# Nanobody mutations against a Jatrophihabitans helix-turn-helix protein

Target, a helix-turn-helix protein from Jatrophihabitans: MQMRVRDLAALTAYVRLLGVSQRRLAGDAGVGHATVNHLLSGRRRHCSAETAAAIERALGCPSGLFFEPVDPVEARVLATRRVTR

Starting nanobody, numbered sequentially along the chain: EVQLVESGGGTVQPGGSLRLSCEVSGTGIRILLMGWDRQAPGKQRELVATIIIGYGAMYADSVKGRFAISRDKDKNTVYLEMNNLKPEDTAVYYCDVGAFRRGSRRLLQSWGQGTQVTVSS

In silico complex, binder last:
Amino acid sequence: MQMRVRDLAALTAYVRLLGVSQRRLAGDAGVGHATVNHLLSGRRRHCSAETAAAIERALGCPSGLFFEPVDPVEARVLATRRVTR
Amino acid sequence: EVQLVESGGGTVQPGGSLRLSCEVSGTGIRILLMGWDRQAPGKQRELVATIIIGYGAMYADSVKGRFAISRDKDKNTVYLEMNNLKPEDTAVYYCDVGAFRRGSRRLLQSWGQGTQVTVSS
Repeated sequence: MQMRVRDLAALTAYVRLLGVSQRRLAGDAGVGHATVNHLLSGRRRHCSAETAAAIERALGCPSGLFFEPVDPVEARVLATRRVTR
Repeated sequence: EVQLVESGGGTVQPGGSLRLSCEVSGTGIRILLMGWDRQAPGKQRELVATIIIGYGAMYADSVKGRFAISRDKDKNTVYLEMNNLKPEDTAVYYCDVGAFRRGSRRLLQSWGQGTQVTVSS
């Protein structure tokens, strides 16, 4: 199942207000630093459900606040899309 | 310690309105999140609406345009105005708060006991 960032501005504002570094967030979530960096910068909008849940748990926020499920049609497009950048 | 007291639930007909309130009390806390979750019978708890203090409000897609979240910072109270209620809105609604406590750098969530909202014809 693929998840997407619900609102990048809200996520980045929350991380700033929380006062956690990207490295610490990545460590607490058990995910790669590059993954966190790309999600918070907007270079990457999608991730697995496991990654989304781990990040939200590390942020201490309600489940689903920053990540939402991708609908089935969009998920199929993402699964077949070439990575070009 | 954080204490949360919810009120305002009840039974209404479809198309009706309700206003939920949650009073938050406690010493040595700094609140970052105030909001509402809900859980219908046999379903998982889901986000309804949350205020990020210093940023703004966020809503679940299913309630956008019908529900409005607000706060009274003088009383540390969060409200949920629910309009055009539908049977699918029937659930227990929980106030939730994310706060820093004295001596902690970790945001901790607290939930209230819940208030029942029933929408039936």

All structures and binding outcomes here are computed predictions, not measurements.

## L32T+L33P+G54E+Y55M

In CDR1, Leu32 packs against the target's Tyr14, Leu17 and Leu18, and Leu33 against its Tyr14, Cys61 and Leu65. In CDR2, Gly54 grazes target Leu17, while Tyr55 covers target Ala9, Ala10 and Ala13. Predicted recognition is far poorer, and no reliable pose emerges. Disturbing both loops' hydrophobic contacts together may be too much.

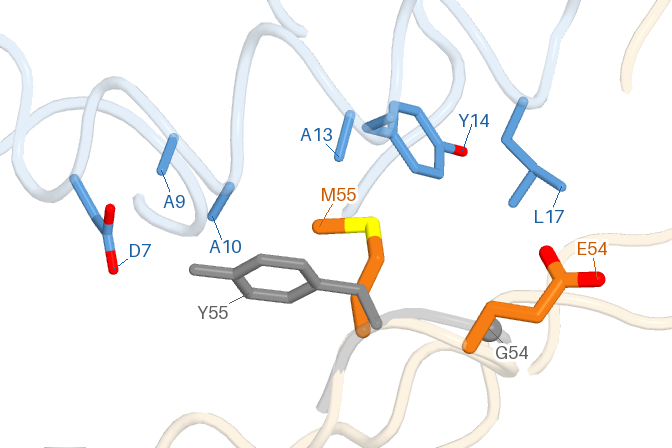
Y55M and G54E near target Ala10, Ala13 and Leu17, with old side chains gray, new ones orange and target residues blue. Each close-up shows one of several predicted models, with close polar atoms joined by dashes; some don't hold up in repeat predictions, and the text doesn't count them.

## I53W+L107Q

Ile53 skims target Leu17, and CDR3's Leu107 rests on target Tyr14 and Leu18. The variant is predicted to match the starting design, which remains the current lead. Trp53 stays peripheral. Gln107 leaves target Tyr14 but hydrogen-bonds to the target's Leu59 backbone, perhaps an even trade.

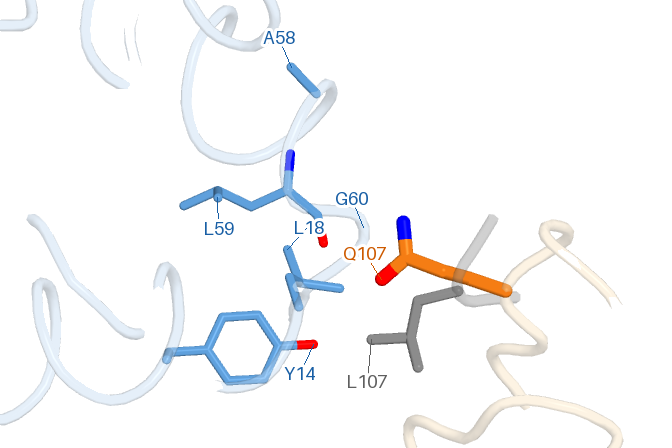
L107Q near target Tyr14, Leu18 and Leu59.

## I53L+F100Y

Ile53 lies at the interface's edge, and CDR3's Phe100 packs on target Leu18. Estimated affinity is far below the current lead's. Both replacements keep similar contacts, and although Leu107 slips off target Tyr14, the contacts leave so large a drop unexplained.

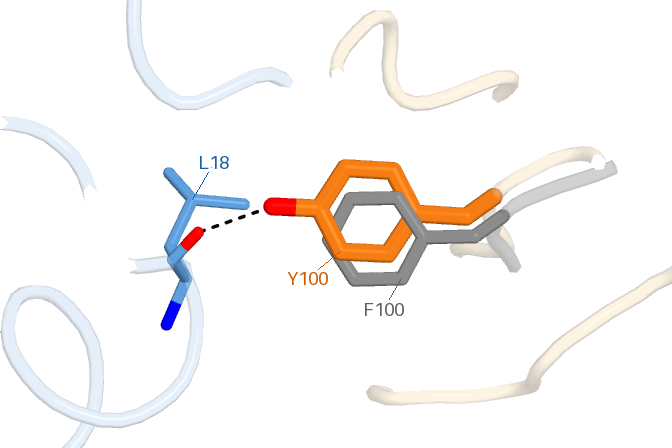
F100Y beside target Leu18.

## Y55F+L108I

Tyr55 covers the target's alanine patch and hydrogen-bonds to its Ala10 backbone, while Leu108 has no stable contact. Put simply, the variant is expected to stick less tightly. Phe55 keeps the packing but cannot form that bond, a possible cost in this setting. Ile108 makes no lasting contact.

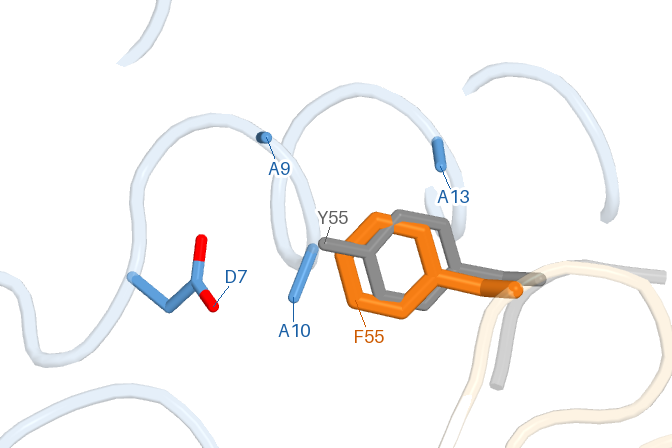
Y55F over target Ala9, Ala10 and Ala13.

## L33R+Q109R

Leu33 touches target Tyr14, Cys61 and Leu65, and CDR3's Gln109 lies against target Cys61 and Pro62. The bottom line is improved predicted binding, making this the current lead. Arg33 hydrogen-bonds to the target's Tyr14 and Gly60 backbone, and Arg109 to its Cys61 backbone. Long hydrogen-bond donors plausibly suit this loop's exposed carbonyls, though neither mutation is tested alone.

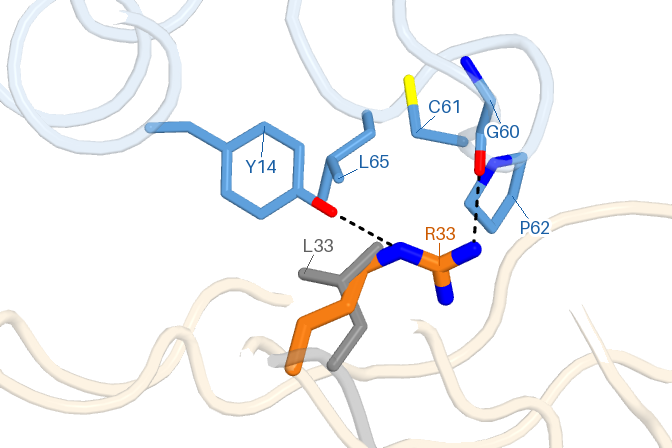
L33R near target Tyr14, Gly60 and Cys61.

## L32S+R33S+T50R+Y59R

Leu32 contacts target Leu17, and Arg33 bridges target Tyr14 and Gly60. In CDR2, Thr50 sits on target Leu65 and Tyr59 brushes target Arg6. Modelled recognition is much poorer, with no dependable pose. The serines remove packing surface, and the arginines put positive charge near a leucine and an arginine, so several causes are plausible.

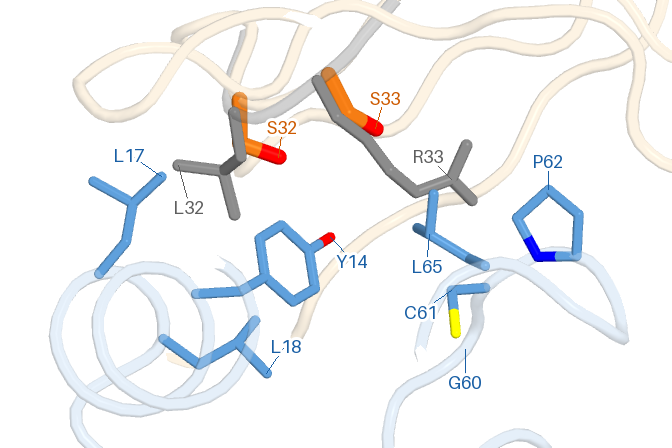
R33S and L32S, overlaid on the current lead's pose, near target Tyr14, Leu17 and Gly60.

## Y55F+M58I

Tyr55 now hydrogen-bonds to target Asp7 as well as covering the alanines, and Met58 contacts target Ala10 and Leu65. The variant is predicted to outperform the current lead and replaces it. Phe55 retains the alanine packing, while Ile58 adds contact with target Asp7. Since Y55F earlier accompanied a loss, its partner mutation or the new background probably matters.

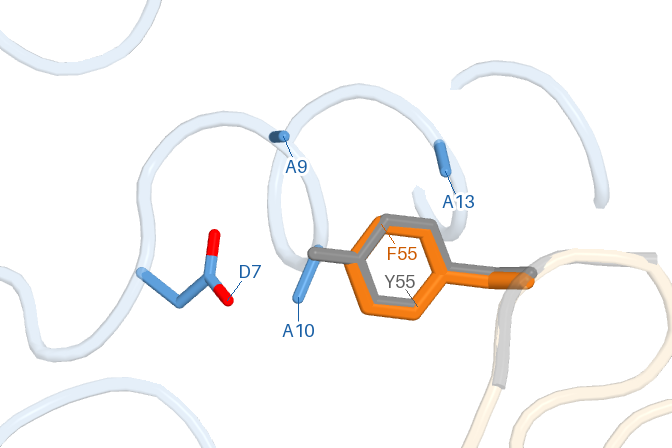
Y55F near target Asp7, Ala9, Ala10 and Ala13.

## L32N+G98T

Leu32 rests on target Leu17, and CDR3's Gly98 has no persistent contact. Affinity is estimated to fall far below the current lead's. Asn32 reaches target Leu17 and Leu18, and Thr98 hydrogen-bonds to the target's Gly60 backbone. Arg33 loses its bonds to target Gly60 and Tyr14, suggesting that it competes with Thr98.

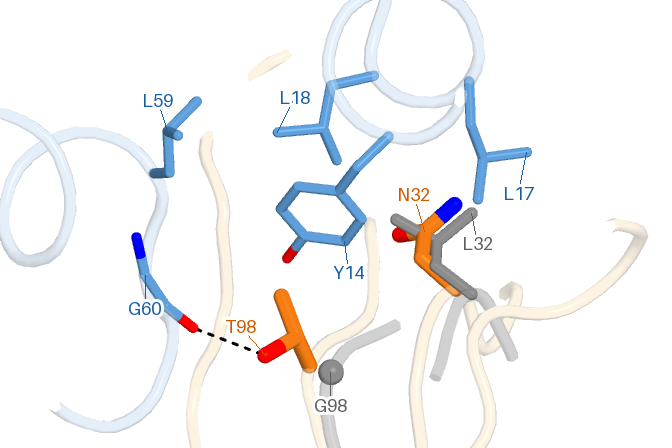
L32N and G98T near target Leu17, Leu18 and Gly60.

## R33A+F55Y

Arg33 hydrogen-bonds to target Tyr14 and Gly60, and Phe55 covers the target's alanines. In short, this binder is expected to stick about as before, and the current lead stays. Ala33 hardly reaches the target, but Tyr55 bonds to the target's Ala10 backbone and Leu32 regains target Tyr14 and Leu18, which may compensate.

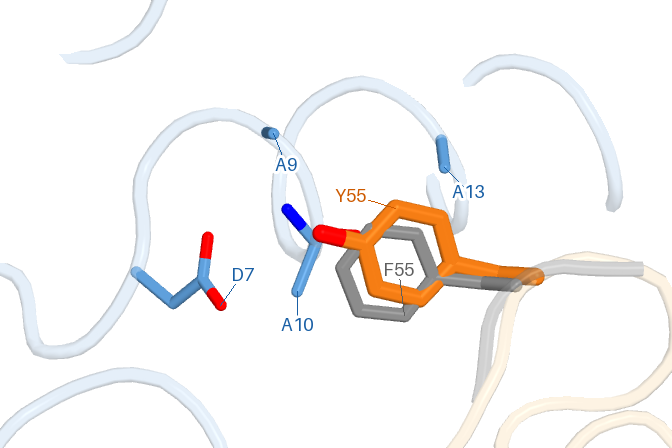
F55Y over target Ala9, Ala10 and Ala13.

## R33L+T50I

Arg33 both packs and hydrogen-bonds around target Tyr14, while Thr50 touches target Leu65. The net result is poorer predicted binding. Leu33 packs on target Tyr14 and Cys61, and Ile50 extends to target Pro62. The added hydrophobic contact may not make up for leaving the target's Gly60 backbone without a partner.

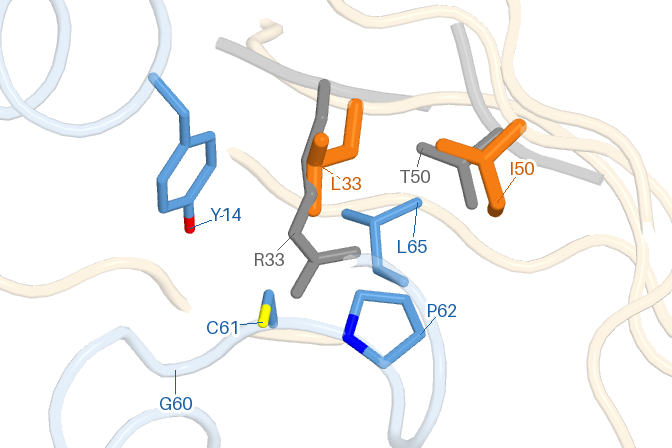
R33L and T50I near target Tyr14, Pro62 and Leu65.

## L32N+R33L+G98T+A99F

Leu32 touches target Leu17 and Arg33 bonds to target Tyr14 and Gly60, while Gly98 and Ala99 lack stable contacts. Predicted recognition is better, and the variant becomes the current lead. Thr98 takes over the bond to target Gly60, Leu33 packs on target Tyr14, Cys61 and Leu65, and Asn32 spans target Leu17 and Leu18. Arg30 also gains a bond to the target's Leu17 backbone.

L32N+G98T fared badly alongside Arg33, so Leu33 may relieve the competition for target Gly60. Phe99 makes no steady contact, but could contribute indirectly.

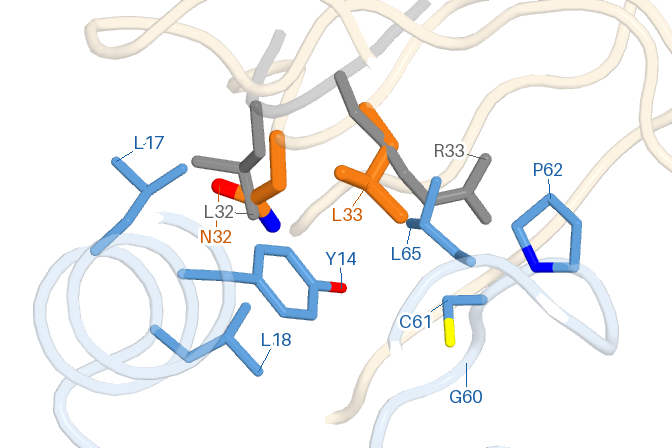
R33L and L32N near target Tyr14, Leu17, Leu18 and Leu65.

## N32F+I58Y+Y59F+F100L

Asn32 contacts target Leu17 and Leu18, Ile58 target Ala10 and Leu65, and Phe100 target Leu18. Tyr59 grazes target Arg6. The variant is predicted to underperform the current lead. Phe32 keeps its position's packing, but Phe59 and Leu100 lose touch. Tyr58 hydrogen-bonds to target Arg6, possibly displacing the framework's Asp61, whose salt bridge to that arginine disappears.

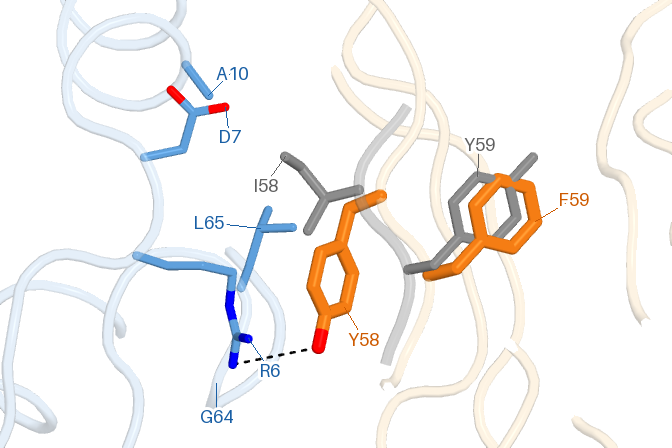
I58Y and Y59F near target Arg6, Ala10 and Leu65.

## D96M+R109Y

CDR3's Asp96 just reaches target Pro62, while Arg109 packs on that proline and bonds to the target's Cys61 backbone. Estimated affinity is far lower than the current lead's. Met96 packs on target Pro62, but Tyr109 only skims target Gly60, and Thr98 switches from target Gly60 to Tyr14. Losing the backbone bonds to this loop is a likely cost.

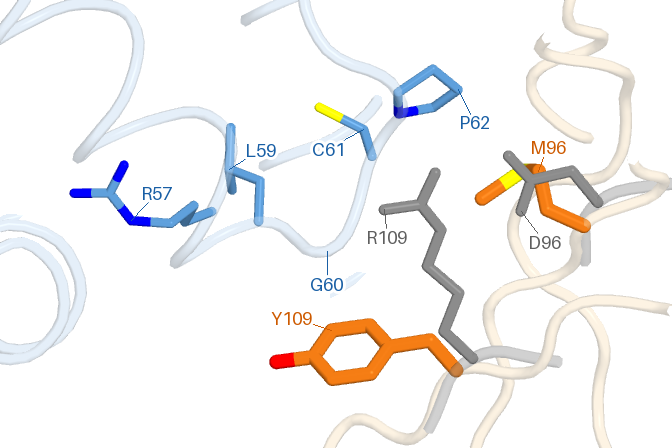
R109Y and D96M near target Gly60, Cys61 and Pro62.

## N32Y+F55L+D96E+F100W

Asn32 and Phe100 share target Leu18, Phe55 covers the target's alanines, and Asp96 borders target Pro62. Put simply, the variant is expected to stick far less tightly, and no convincing pose forms. Larger rings may crowd target Leu18, though the individual effects cannot be separated.

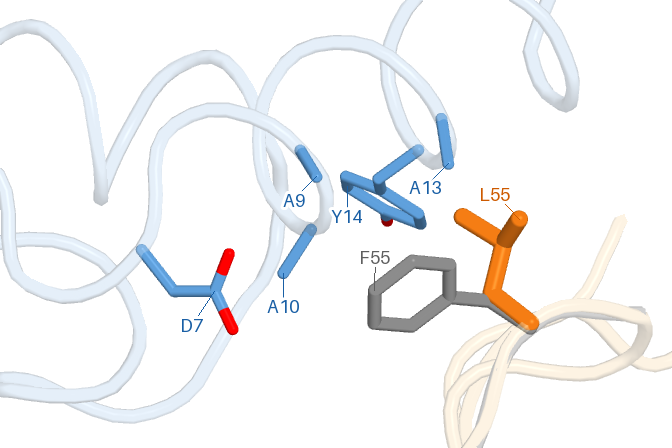
F55L, overlaid on the current lead's pose, near target Ala9, Ala10 and Ala13.

## I52V+D96E+F100Y+R109G

CDR2's Ile52 packs on target Ala10, Tyr14 and Phe66, and Phe100 on target Leu18. Asp96 and Arg109 flank target Pro62. The bottom line is far poorer predicted binding. Val52 retains only target Tyr14, and Gly109 loses contact. These losses seem to outweigh Glu96's packing on target Pro62 and Tyr100's bond to the target's Leu18 backbone.

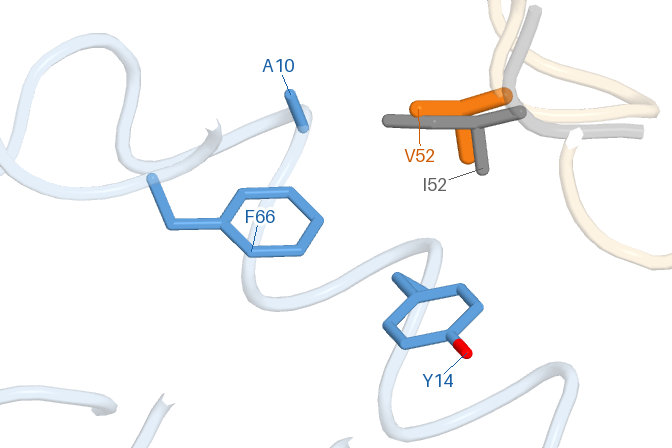
I52V near target Ala10, Tyr14 and Phe66.

## L33Q+F55Y

Leu33 sits among target Tyr14, Cys61 and Leu65, and Phe55 lies over the target's alanines. Computed recognition is far poorer. Tyr55 restores the bond to the target's Ala10 backbone, but Gln33 packs only on target Pro62, and Asn32 leaves target Leu17 and Leu18. F55Y appeared earlier in a neutral variant, so a shifted CDR1 is the likelier cause.

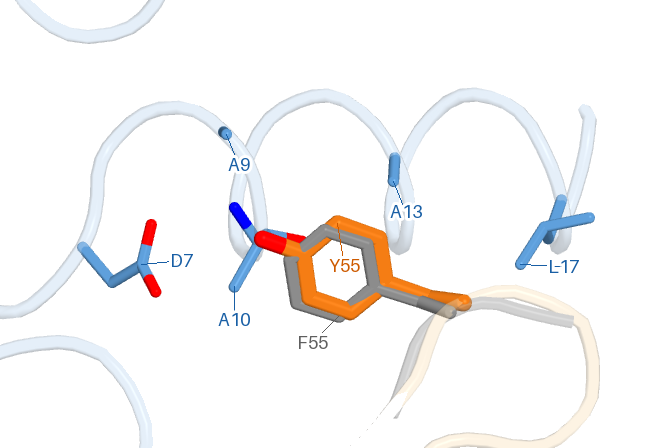
F55Y near target Ala9, Ala10 and Ala13.

## L33W+D96W

Leu33 packs between target Tyr14 and Leu65, while Asp96 lightly touches target Pro62. The variant is predicted to fall far short of the current lead and has no trustworthy pose. A pair of tryptophans may be too bulky beside this target loop.

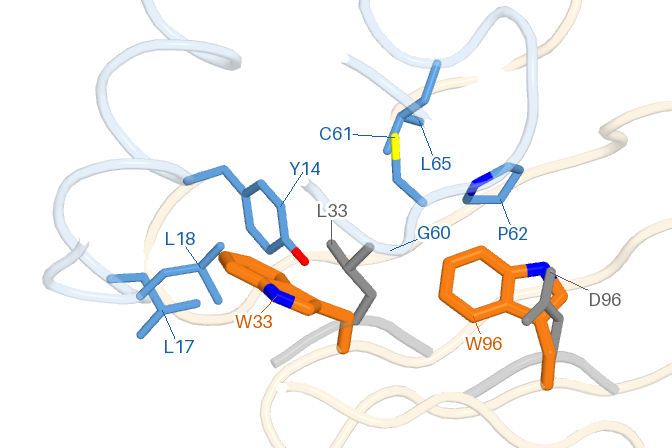
L33W and D96W, overlaid on the current lead's pose, near target Tyr14, Cys61 and Pro62.

## R30I+N32L+F99Y+F100R

Arg30 bonds to the target's Leu17 backbone, Asn32 contacts target Leu17 and Leu18, Phe100 touches target Leu18, and Phe99 has no stable partner. Estimated affinity is close to that of the current lead, which is retained. Leu32 packs on the same leucines, while Ile30, Tyr99 and Arg100 make no steady contact. The lost contacts appear dispensable here, or are offset by leucine's hydrophobic fit.

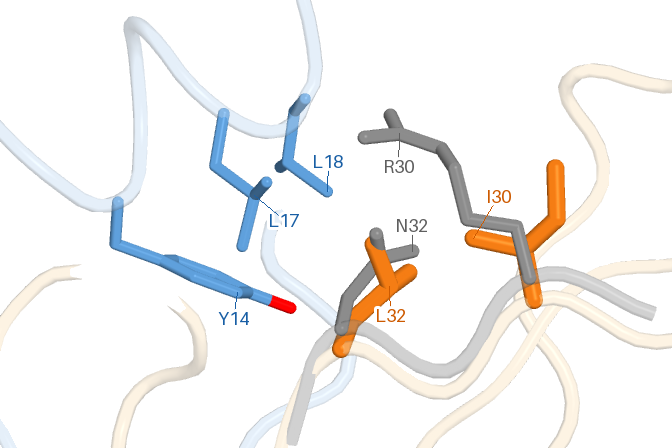
N32L and R30I near target Tyr14, Leu17 and Leu18.

## The resulting design

The best design is the L32N+R33L+G98T+A99F variant, which differs from the start by L32N+Y55F+M58I+G98T+A99F+Q109R. It is predicted to bind far better than the start, with a confidently modelled interface.

Final sequence: EVQLVESGGGTVQPGGSLRLSCEVSGTGIRINLMGWDRQAPGKQRELVATIIIGFGAIYADSVKGRFAISRDKDKNTVYLEMNNLKPEDTAVYYCDVTFFRRGSRRLLRSWGQGTQVTVSS

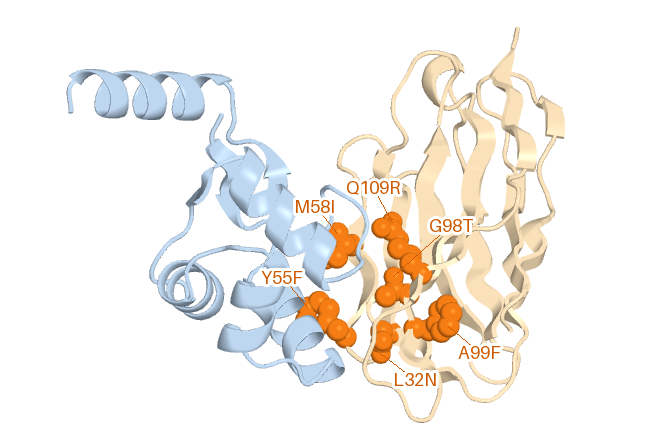
The final complex, with the target pale blue, the binder pale orange and side chains that differ from the start as orange spheres.

## What this target wants

The predictions favor hydrophobic coverage of the target's helix face and neighboring loop. Binder Leu33 and Ile52 meet target Tyr14, while Leu47, Thr50 and Ile58 gather around target Leu65. An aromatic ring at binder position 55 covers the alanine patch, with the value of a hydroxyl depending on context. Asn or Leu at binder position 32 suits target Leu17 and Leu18.

They also favor hydrogen-bond donors for the target's Gly60 and Cys61 backbone, supplied by binder Thr98 and Arg109, and a preserved salt bridge from binder Asp61 to target Arg6. Thr98 appears to work with Leu33 rather than Arg33.

Variants that replace binder Asp96, Thr50 or Arg109, shorten Ile52, put an aromatic at 32, Trp or Gln at 33, or Tyr or Trp at 100 all have poorer predicted binding. Each such mutation comes with others, so these are cautions about combinations rather than proof against single residues.